# Designing a nanobody against a tail terminator

The target is a tail terminator protein, or possibly one domain of it. The site is a patch of helices and adjoining loops, with hydrophobic and acidic side chains close together.

Target sequence: MSSTLIVYPYTPLLARDHLRQHLPLFELGEGVTVSTKPLPGADEERPLPYVRVSSDGGTRTAGLAATDELRLNIWHTDEGLAAELANLVEAIILAGPWPSGIRSITPRARPASPIPDPDTGDPMVVLGVTAAPKPRNL

Starting nanobody: EVQLVESGGGLVQTGDSLRLSCAASGSISSNSIMAWFRQAPGKQRELVARVNSDGKAYYADFAKVRFTISRDTAKQTVYLQMSSLRPEDTAVYYCAVGERYFFYWGQGTQVTVSS

Computed backbone of the complex, before any changes:
Amino acid sequence: MSSTLIVYPYTPLLARDHLRQHLPLFELGEGVTVSTKPLPGADEERPLPYVRVSSDGGTRTAGLAATDELRLNIWHTDEGLAAELANLVEAIILAGPWPSGIRSITPRARPASPIPDPDTGDPMVVLGVTAAPKPRNL
Amino acid sequence: EVQLVESGGGLVQTGDSLRLSCAASGSISSNSIMAWFRQAPGKQRELVARVNSDGKAYYADFAKVRFTISRDTAKQTVYLQMSSLRPEDTAVYYCAVGERYFFYWGQGTQVTVSS
Repeated sequence: MSSTLIVYPYTPLLARDHLRQHLPLFELGEGVTVSTKPLPGADEERPLPYVRVSSDGGTRTAGLAATDELRLNIWHTDEGLAAELANLVEAIILAGPWPSGIRSITPRARPASPIPDPDTGDPMVVLGVTAAPKPRNL
Repeated sequence: EVQLVESGGGLVQTGDSLRLSCAASGSISSNSIMAWFRQAPGKQRELVARVNSDGKAYYADFAKVRFTISRDTAKQTVYLQMSSLRPEDTAVYYCAVGERYFFYWGQGTQVTVSS
């Protein structure tokens, strides 16, 4: 009798790396900080523009492919720039080839109009994508 | 389709200089950005430098003093001149090109700097 142990990657880090490797290839991507960490608070200097990748959870259902719901927050100094950067970020993250550990990424929510961050006031766009993680055996 | 071919990597000693080249096959846009990235073993691929179509260059902090990026528009080629090389510069160096709707990566060239 044997059992197979499987491990899923932490897909926010993989998506962060994908963005870090591609944003510098575009003018709008100059100087963008990409992280899984929260934007520093209003009483600190903030490295704008800033993109955060985080998890909204996901599914691990027997007989179905696993999903990870990724949240992307995009902050900028100006509402127009936040919207434009959000469009570029969405285009990059939906474009393959994806990093090892992700089979695919599909859109979940279109970017809304920019809103001010309730804590800092910085213009912000929130968008969501669904990642299909690729497990590995132990 | 555009393919990128890096060359110029190799084994060198601390303090040496090395010039990397990357040529694009096929036509790239006049508005393209050409760039060099590097990836050391066990580390993430990181930007070294990029150059816009107008020749304006941007450098990572570690590269500002010792590395120079340039491009030859007629040859569709980007160069990375590396000086005063150190063991921590040991990595695979990747060429990349970004244009309006596409990005491209090269296969990488190994640079190894021995003590």

All structures and outcomes here are computational predictions, and none comes from an assay. Residues are numbered sequentially along each chain, without an antibody scheme.

At the start, the nanobody's CDR loops and framework both meet the target, mainly between target Gln21 and Glu30. Each mutant is built from the reference, the best design so far, and compared with it. Mutations are always in the nanobody.

## 1. G98K

Gly98, in CDR3, only grazes target Leu25. Should we expect G98K to leave binding intact, or change it?

The prediction is a change much for the worse, so the reference stays. No reliable pose emerges, perhaps because a long, charged side chain fits poorly beside the leucine.

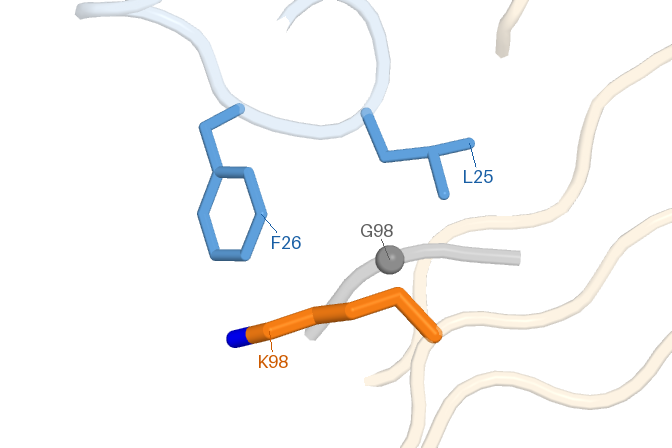
G98K near target Leu25 and Phe26, with the old side chain gray, the new one orange and target residues blue. Here and below, any dashes link polar atoms that lie close in one sampled model; the text follows the consensus of the predictions, so the two can differ.

## 2. R50N

Arg50, in CDR2, hydrogen-bonds to the backbone of target Pro24 and Phe26, rests against Pro24 and Glu30, and forms a salt bridge with Glu30. If R50N were built, would it beat the reference?

Probably not: it is predicted to fall far short, and is dropped. Its placement is uncertain, but asparagine seems to lack the reach and charge those contacts need.

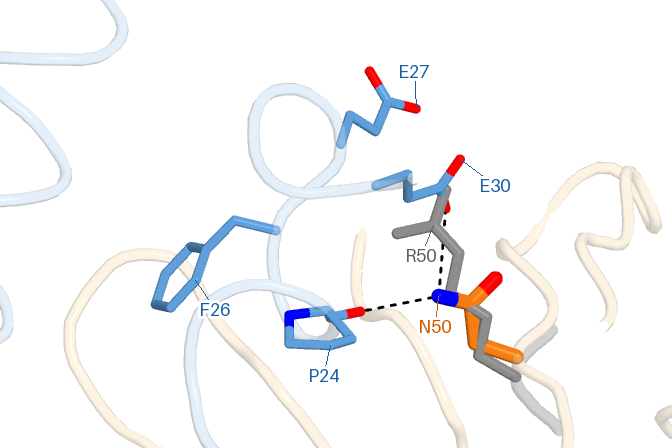
R50N with target Pro24, Phe26, Glu27 and Glu30.

## 3. A35Y

Ala35, in CDR1, lightly brushes target Leu25. Does A35Y favour or disfavour binding?

It strongly disfavours predicted binding and is discarded. The complex cannot be modelled with confidence, possibly because a tyrosine ring crowds the space that the target's leucine occupies.

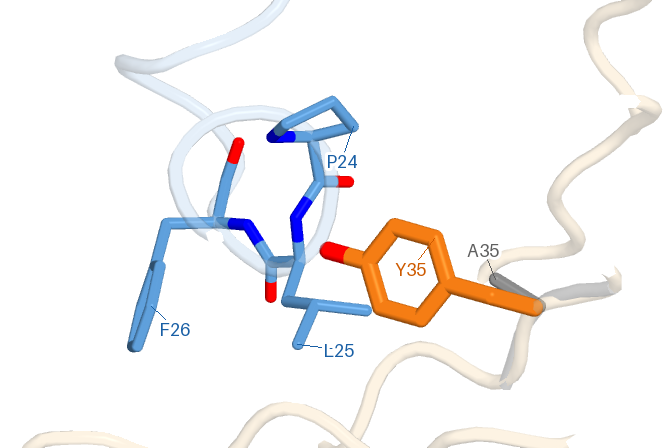
A35Y laid onto the reference pose, with target Pro24, Leu25 and Phe26.

## 4. Y58K

Tyr58, in CDR2, lies against target Glu30 and hydrogen-bonds to it. Should we expect Y58K to preserve binding, or change it?

Predicted binding changes for the better, and this mutant becomes the reference. Lys58 stays against Glu30 without the hydrogen bond, while target Glu27 gains a salt bridge from nanobody Arg50 and a hydrogen bond from nanobody Asn52. Extra positive charge plausibly suits this acidic edge, and the neighbours' new contacts may contribute.

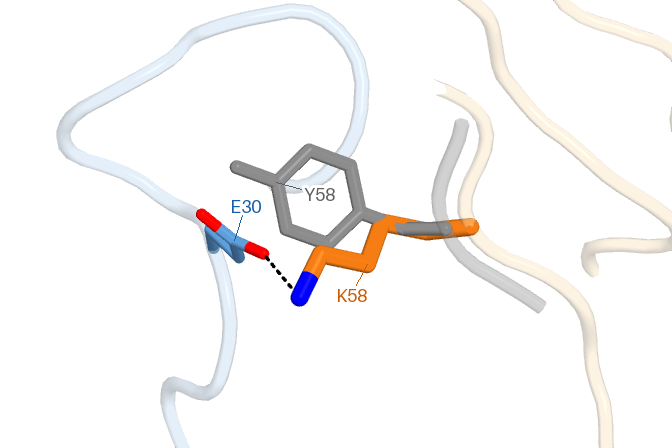
Y58K beside target Glu30.

## 5. R50Q

Nanobody Arg50 now pairs with target Glu27, touches Glu30 and still bonds to the backbone of Pro24 and Phe26. Would R50Q, once built, outdo the reference?

Probably not: its computed binding is far worse, and arginine stays. There is no dependable pose. Glutamine is longer than asparagine but equally neutral, which suggests that hydrogen-bonding ability alone is insufficient.

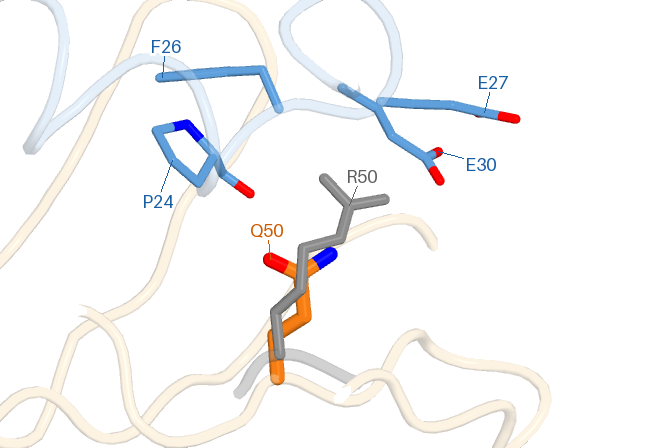
R50Q with target Pro24, Phe26, Glu27 and Glu30.

## 6. G98K

With Lys58 in place, CDR3's Gly98 still makes only slight contact with target Leu25. Does G98K favour or disfavour binding in this setting?

It heavily disfavours modelled binding and is dropped again. The nanobody finds no convincing position, so the change in CDR2 apparently does nothing to accommodate lysine here.

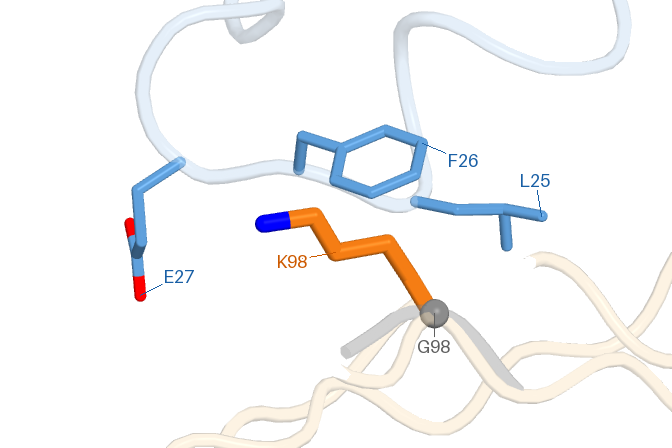
G98K overlaid on the reference pose, with target Leu25, Phe26 and Glu27.

## 7. F103S

Phe103, in CDR3, nestles against target His22, Leu25, Phe26 and Ala95. Should F103S leave binding intact, or alter it?

Expected binding becomes far worse, and the reference holds. No trustworthy contacts can be read, but small, polar serine probably leaves this largely hydrophobic patch uncovered.

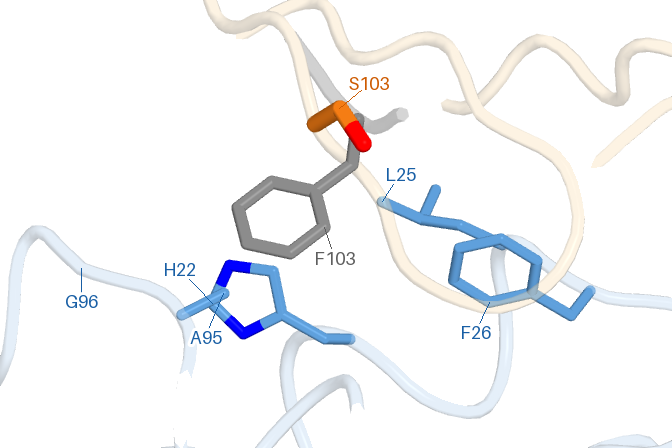
F103S laid onto the reference pose, with target His22, Leu25, Phe26, Ala95 and Gly96.

## 8. R50S

Nanobody Arg50 reaches both the target's backbone and its Glu27 and Glu30 side chains. Assuming R50S were made, would it bind better than the reference?

Probably not: it is predicted to trail by a wide margin and is set aside. The pose is unresolved. As with asparagine and glutamine, losing arginine's length and charge is the likely cause.

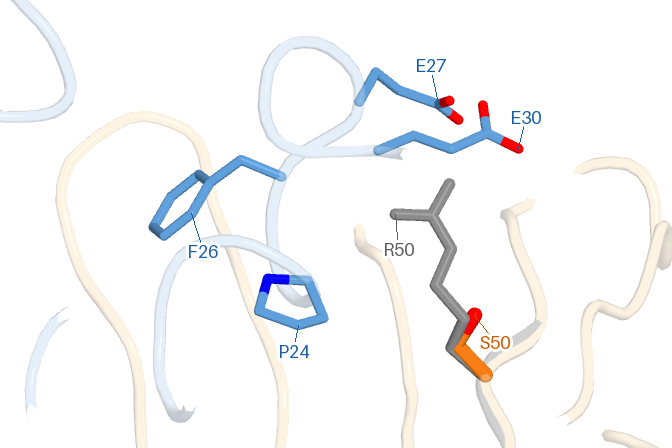
R50S overlaid on the reference pose, with target Pro24, Phe26, Glu27 and Glu30.

## 9. G98I

Nanobody Gly98 sits just within reach of target Leu25. Does G98I help or hinder binding?

It greatly hinders predicted binding, so glycine remains. No clear binding mode appears. Since hydrophobic isoleucine fares like lysine, the trouble may be bulk, or the loss of a backbone shape that glycine allows.

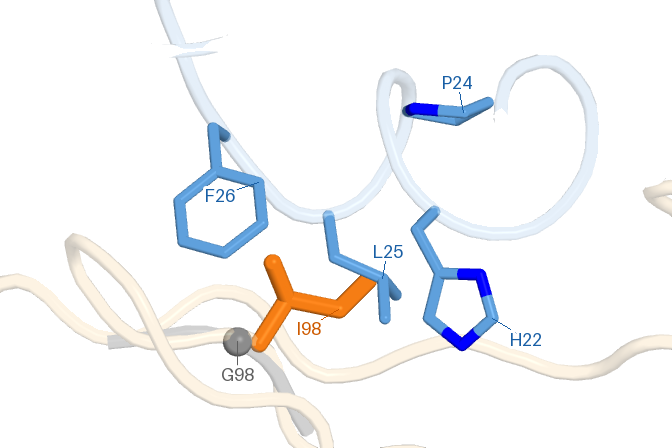
G98I laid onto the reference pose, with target His22, Pro24, Leu25 and Phe26.

## 10. F103Y

The ring of nanobody Phe103 meets target His22, Leu25, Phe26 and Ala95. Should we expect F103Y, which adds a hydroxyl, to leave binding as it is?

No: computed binding is much worse, and the mutation is discarded. The mutant cannot be placed reliably. The hydroxyl may be too polar for this patch, or make the side chain too long.

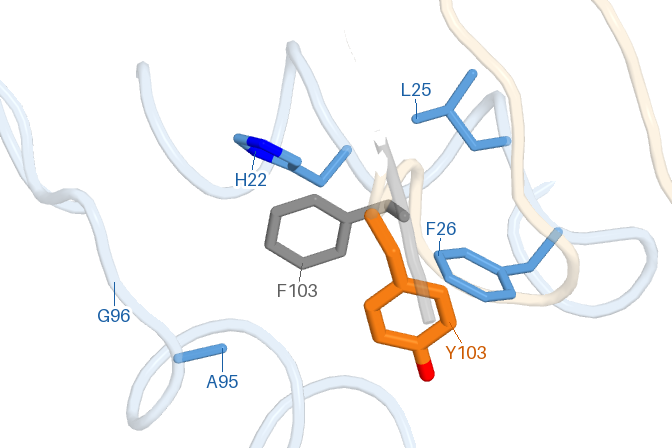
F103Y overlaid on the reference pose, with target His22, Leu25, Phe26, Ala95 and Gly96.

## 11. V97P

Val97, in CDR3, has only marginal contact with target Leu25. If V97P were built, would it surpass the reference?

Probably not: the prediction puts it far behind, and valine is kept. No credible complex results. Proline restricts the backbone and removes an amide hydrogen, which could distort the base of the loop.

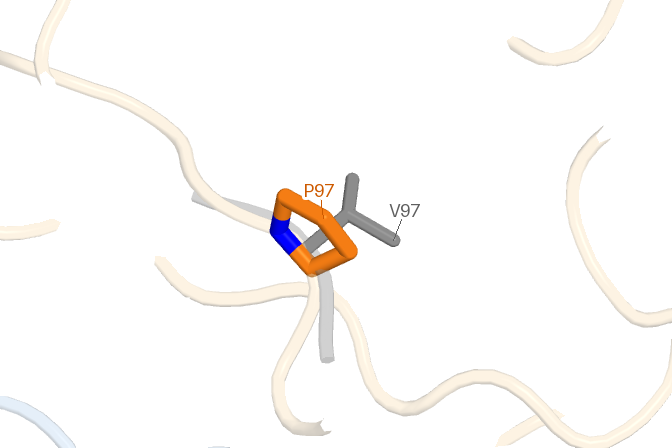
V97P, with no target residue close enough to draw.

## 12. F102T

Phe102, in CDR3, just skims target Phe26. Does F102T favour or disfavour binding?

It favours predicted binding, and the reference becomes Y58K+F102T. Thr102 touches Phe26 just as faintly, so the contacts do not explain the gain.

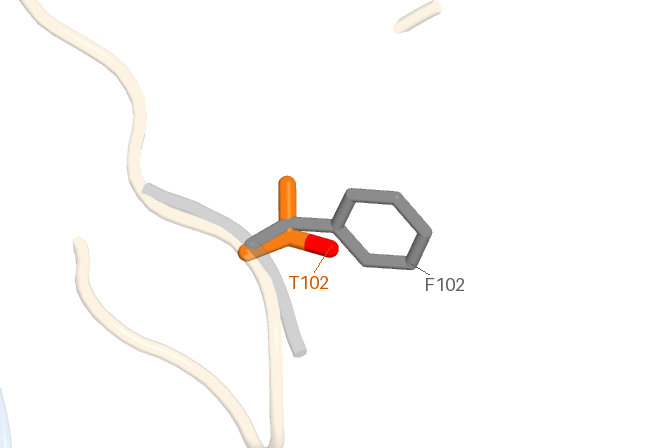
F102T, with no target residue near enough to show.

## 13. F103Q

In this reference, nanobody Phe103 presses against target His22, Phe26 and Ala95. Should we expect F103Q to maintain binding, or change it?

Modelled binding changes for the worse, and the reference stands. Gln103 only brushes target Leu25, Phe26, Ala95 and Gly96, suggesting that a polar amide covers this surface poorly.

Elsewhere, nanobody Phe37 and Arg45 lose their packing against target Gln21, and nanobody Arg50 loses its bond to the target's Phe26 backbone. New contacts from nanobody Phe37, Gln44 and Arg45 to target His22, Pro99 and Pro97, respectively, apparently do not compensate.

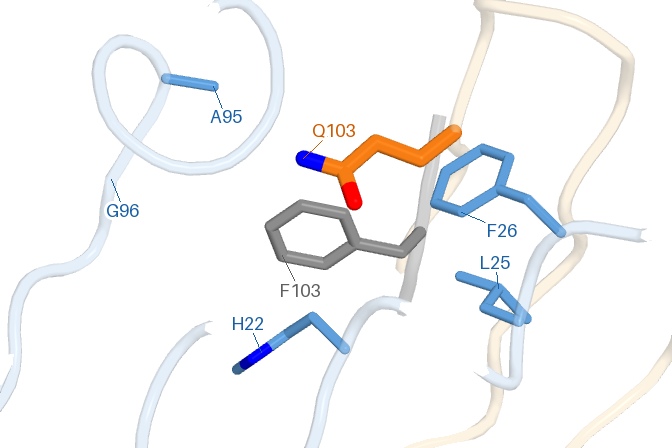
F103Q with target His22, Leu25, Phe26, Ala95 and Gly96.

## 14. F103I

Nanobody Phe103 still covers target His22, Phe26 and Ala95. Assuming F103I were built, would it beat the reference?

Most likely, yes: predicted binding improves, and F103I joins the reference. Ile103 fits against target His22, Leu25 and Phe26, and the pose shifts. Nanobody Phe37 and Gln44 gain contacts with target His22 and Pro99, respectively, and the backbone of nanobody Leu47 hydrogen-bonds to target Gln21. In exchange, nanobody Arg45 leaves Gln21, and Arg50 gives up its links to target Glu27 and the Phe26 backbone.

The position seems to need a nonpolar side chain, though not necessarily a ring. Some of the gain may come through the shifted pose.

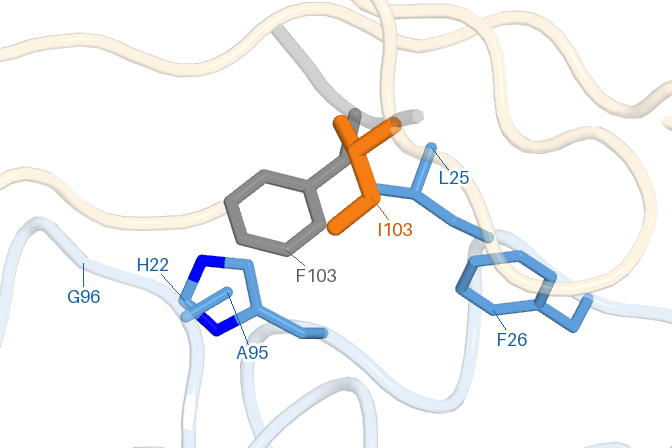
F103I with target His22, Leu25, Phe26, Ala95 and Gly96.

## 15. E99R

Glu99, in CDR3, scarcely reaches target Phe26. Does E99R favour or disfavour binding?

It does neither: predicted binding is about the same, and the reference is retained. Arg99 makes equally little contact, which may be why reversing the charge is tolerated.

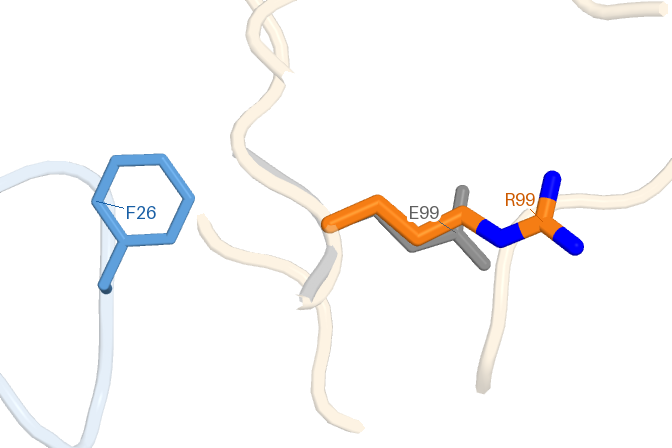
E99R near target Phe26.

## 16. N31T

Asn31, in CDR1, leans on target Glu27. Should we expect N31T to leave binding intact, or change it?

Computed binding stays essentially intact, and the mutation is not adopted. Thr31 only grazes Glu27, suggesting that the closer contact contributes little.

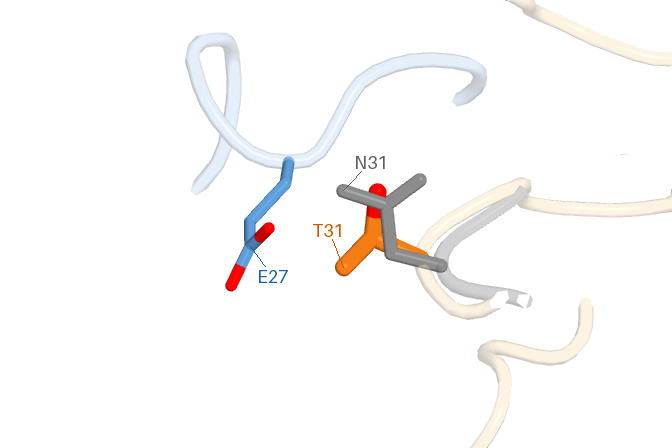
N31T beside target Glu27.

## What this target wants from a binder

The best design is Y58K+F102T+F103I. It has a confidently modelled interface and is predicted to bind far better than the starting nanobody.

Final sequence: EVQLVESGGGLVQTGDSLRLSCAASGSISSNSIMAWFRQAPGKQRELVARVNSDGKAKYADFAKVRFTISRDTAKQTVYLQMSSLRPEDTAVYYCAVGERYTIYWGQGTQVTVSS

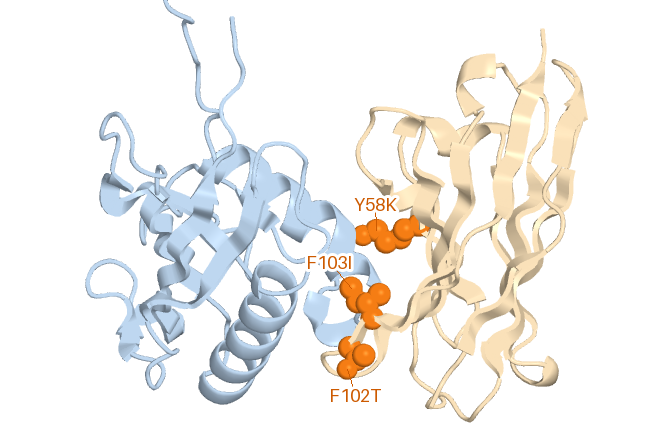
The final complex, with the target pale blue, the nanobody pale orange and the side chains that differ from the start as orange spheres.

The predictions favour close, nonpolar packing around target His22, Leu25 and Phe26. Nanobody Ile33, Ala35, Phe37, Ala96 and Ile103 surround the leucine, while nanobody Trp105 meets the histidine. At position 103, isoleucine does better than phenylalanine, whereas serine, glutamine and tyrosine do worse.

At the acidic edge, they favour long, positive side chains. Nanobody Arg50 and Lys58 both end up in salt bridges with target Glu30, and Arg50 also bonds to the target's Pro24 backbone. Further hydrogen bonds, untested by mutation, join nanobody Gln44, Leu47 and Tyr101 to the target's Ser100 backbone, Gln21 and Glu84, respectively.

Threonine is preferred to phenylalanine at nanobody position 102, for unclear reasons, and positions 31 and 99 tolerate the changes tried. The predictions argue against shorter, neutral residues at 50, polar groups at 103, bulk at 35 or 98, and proline at 97, even where the original residue makes little contact with the target.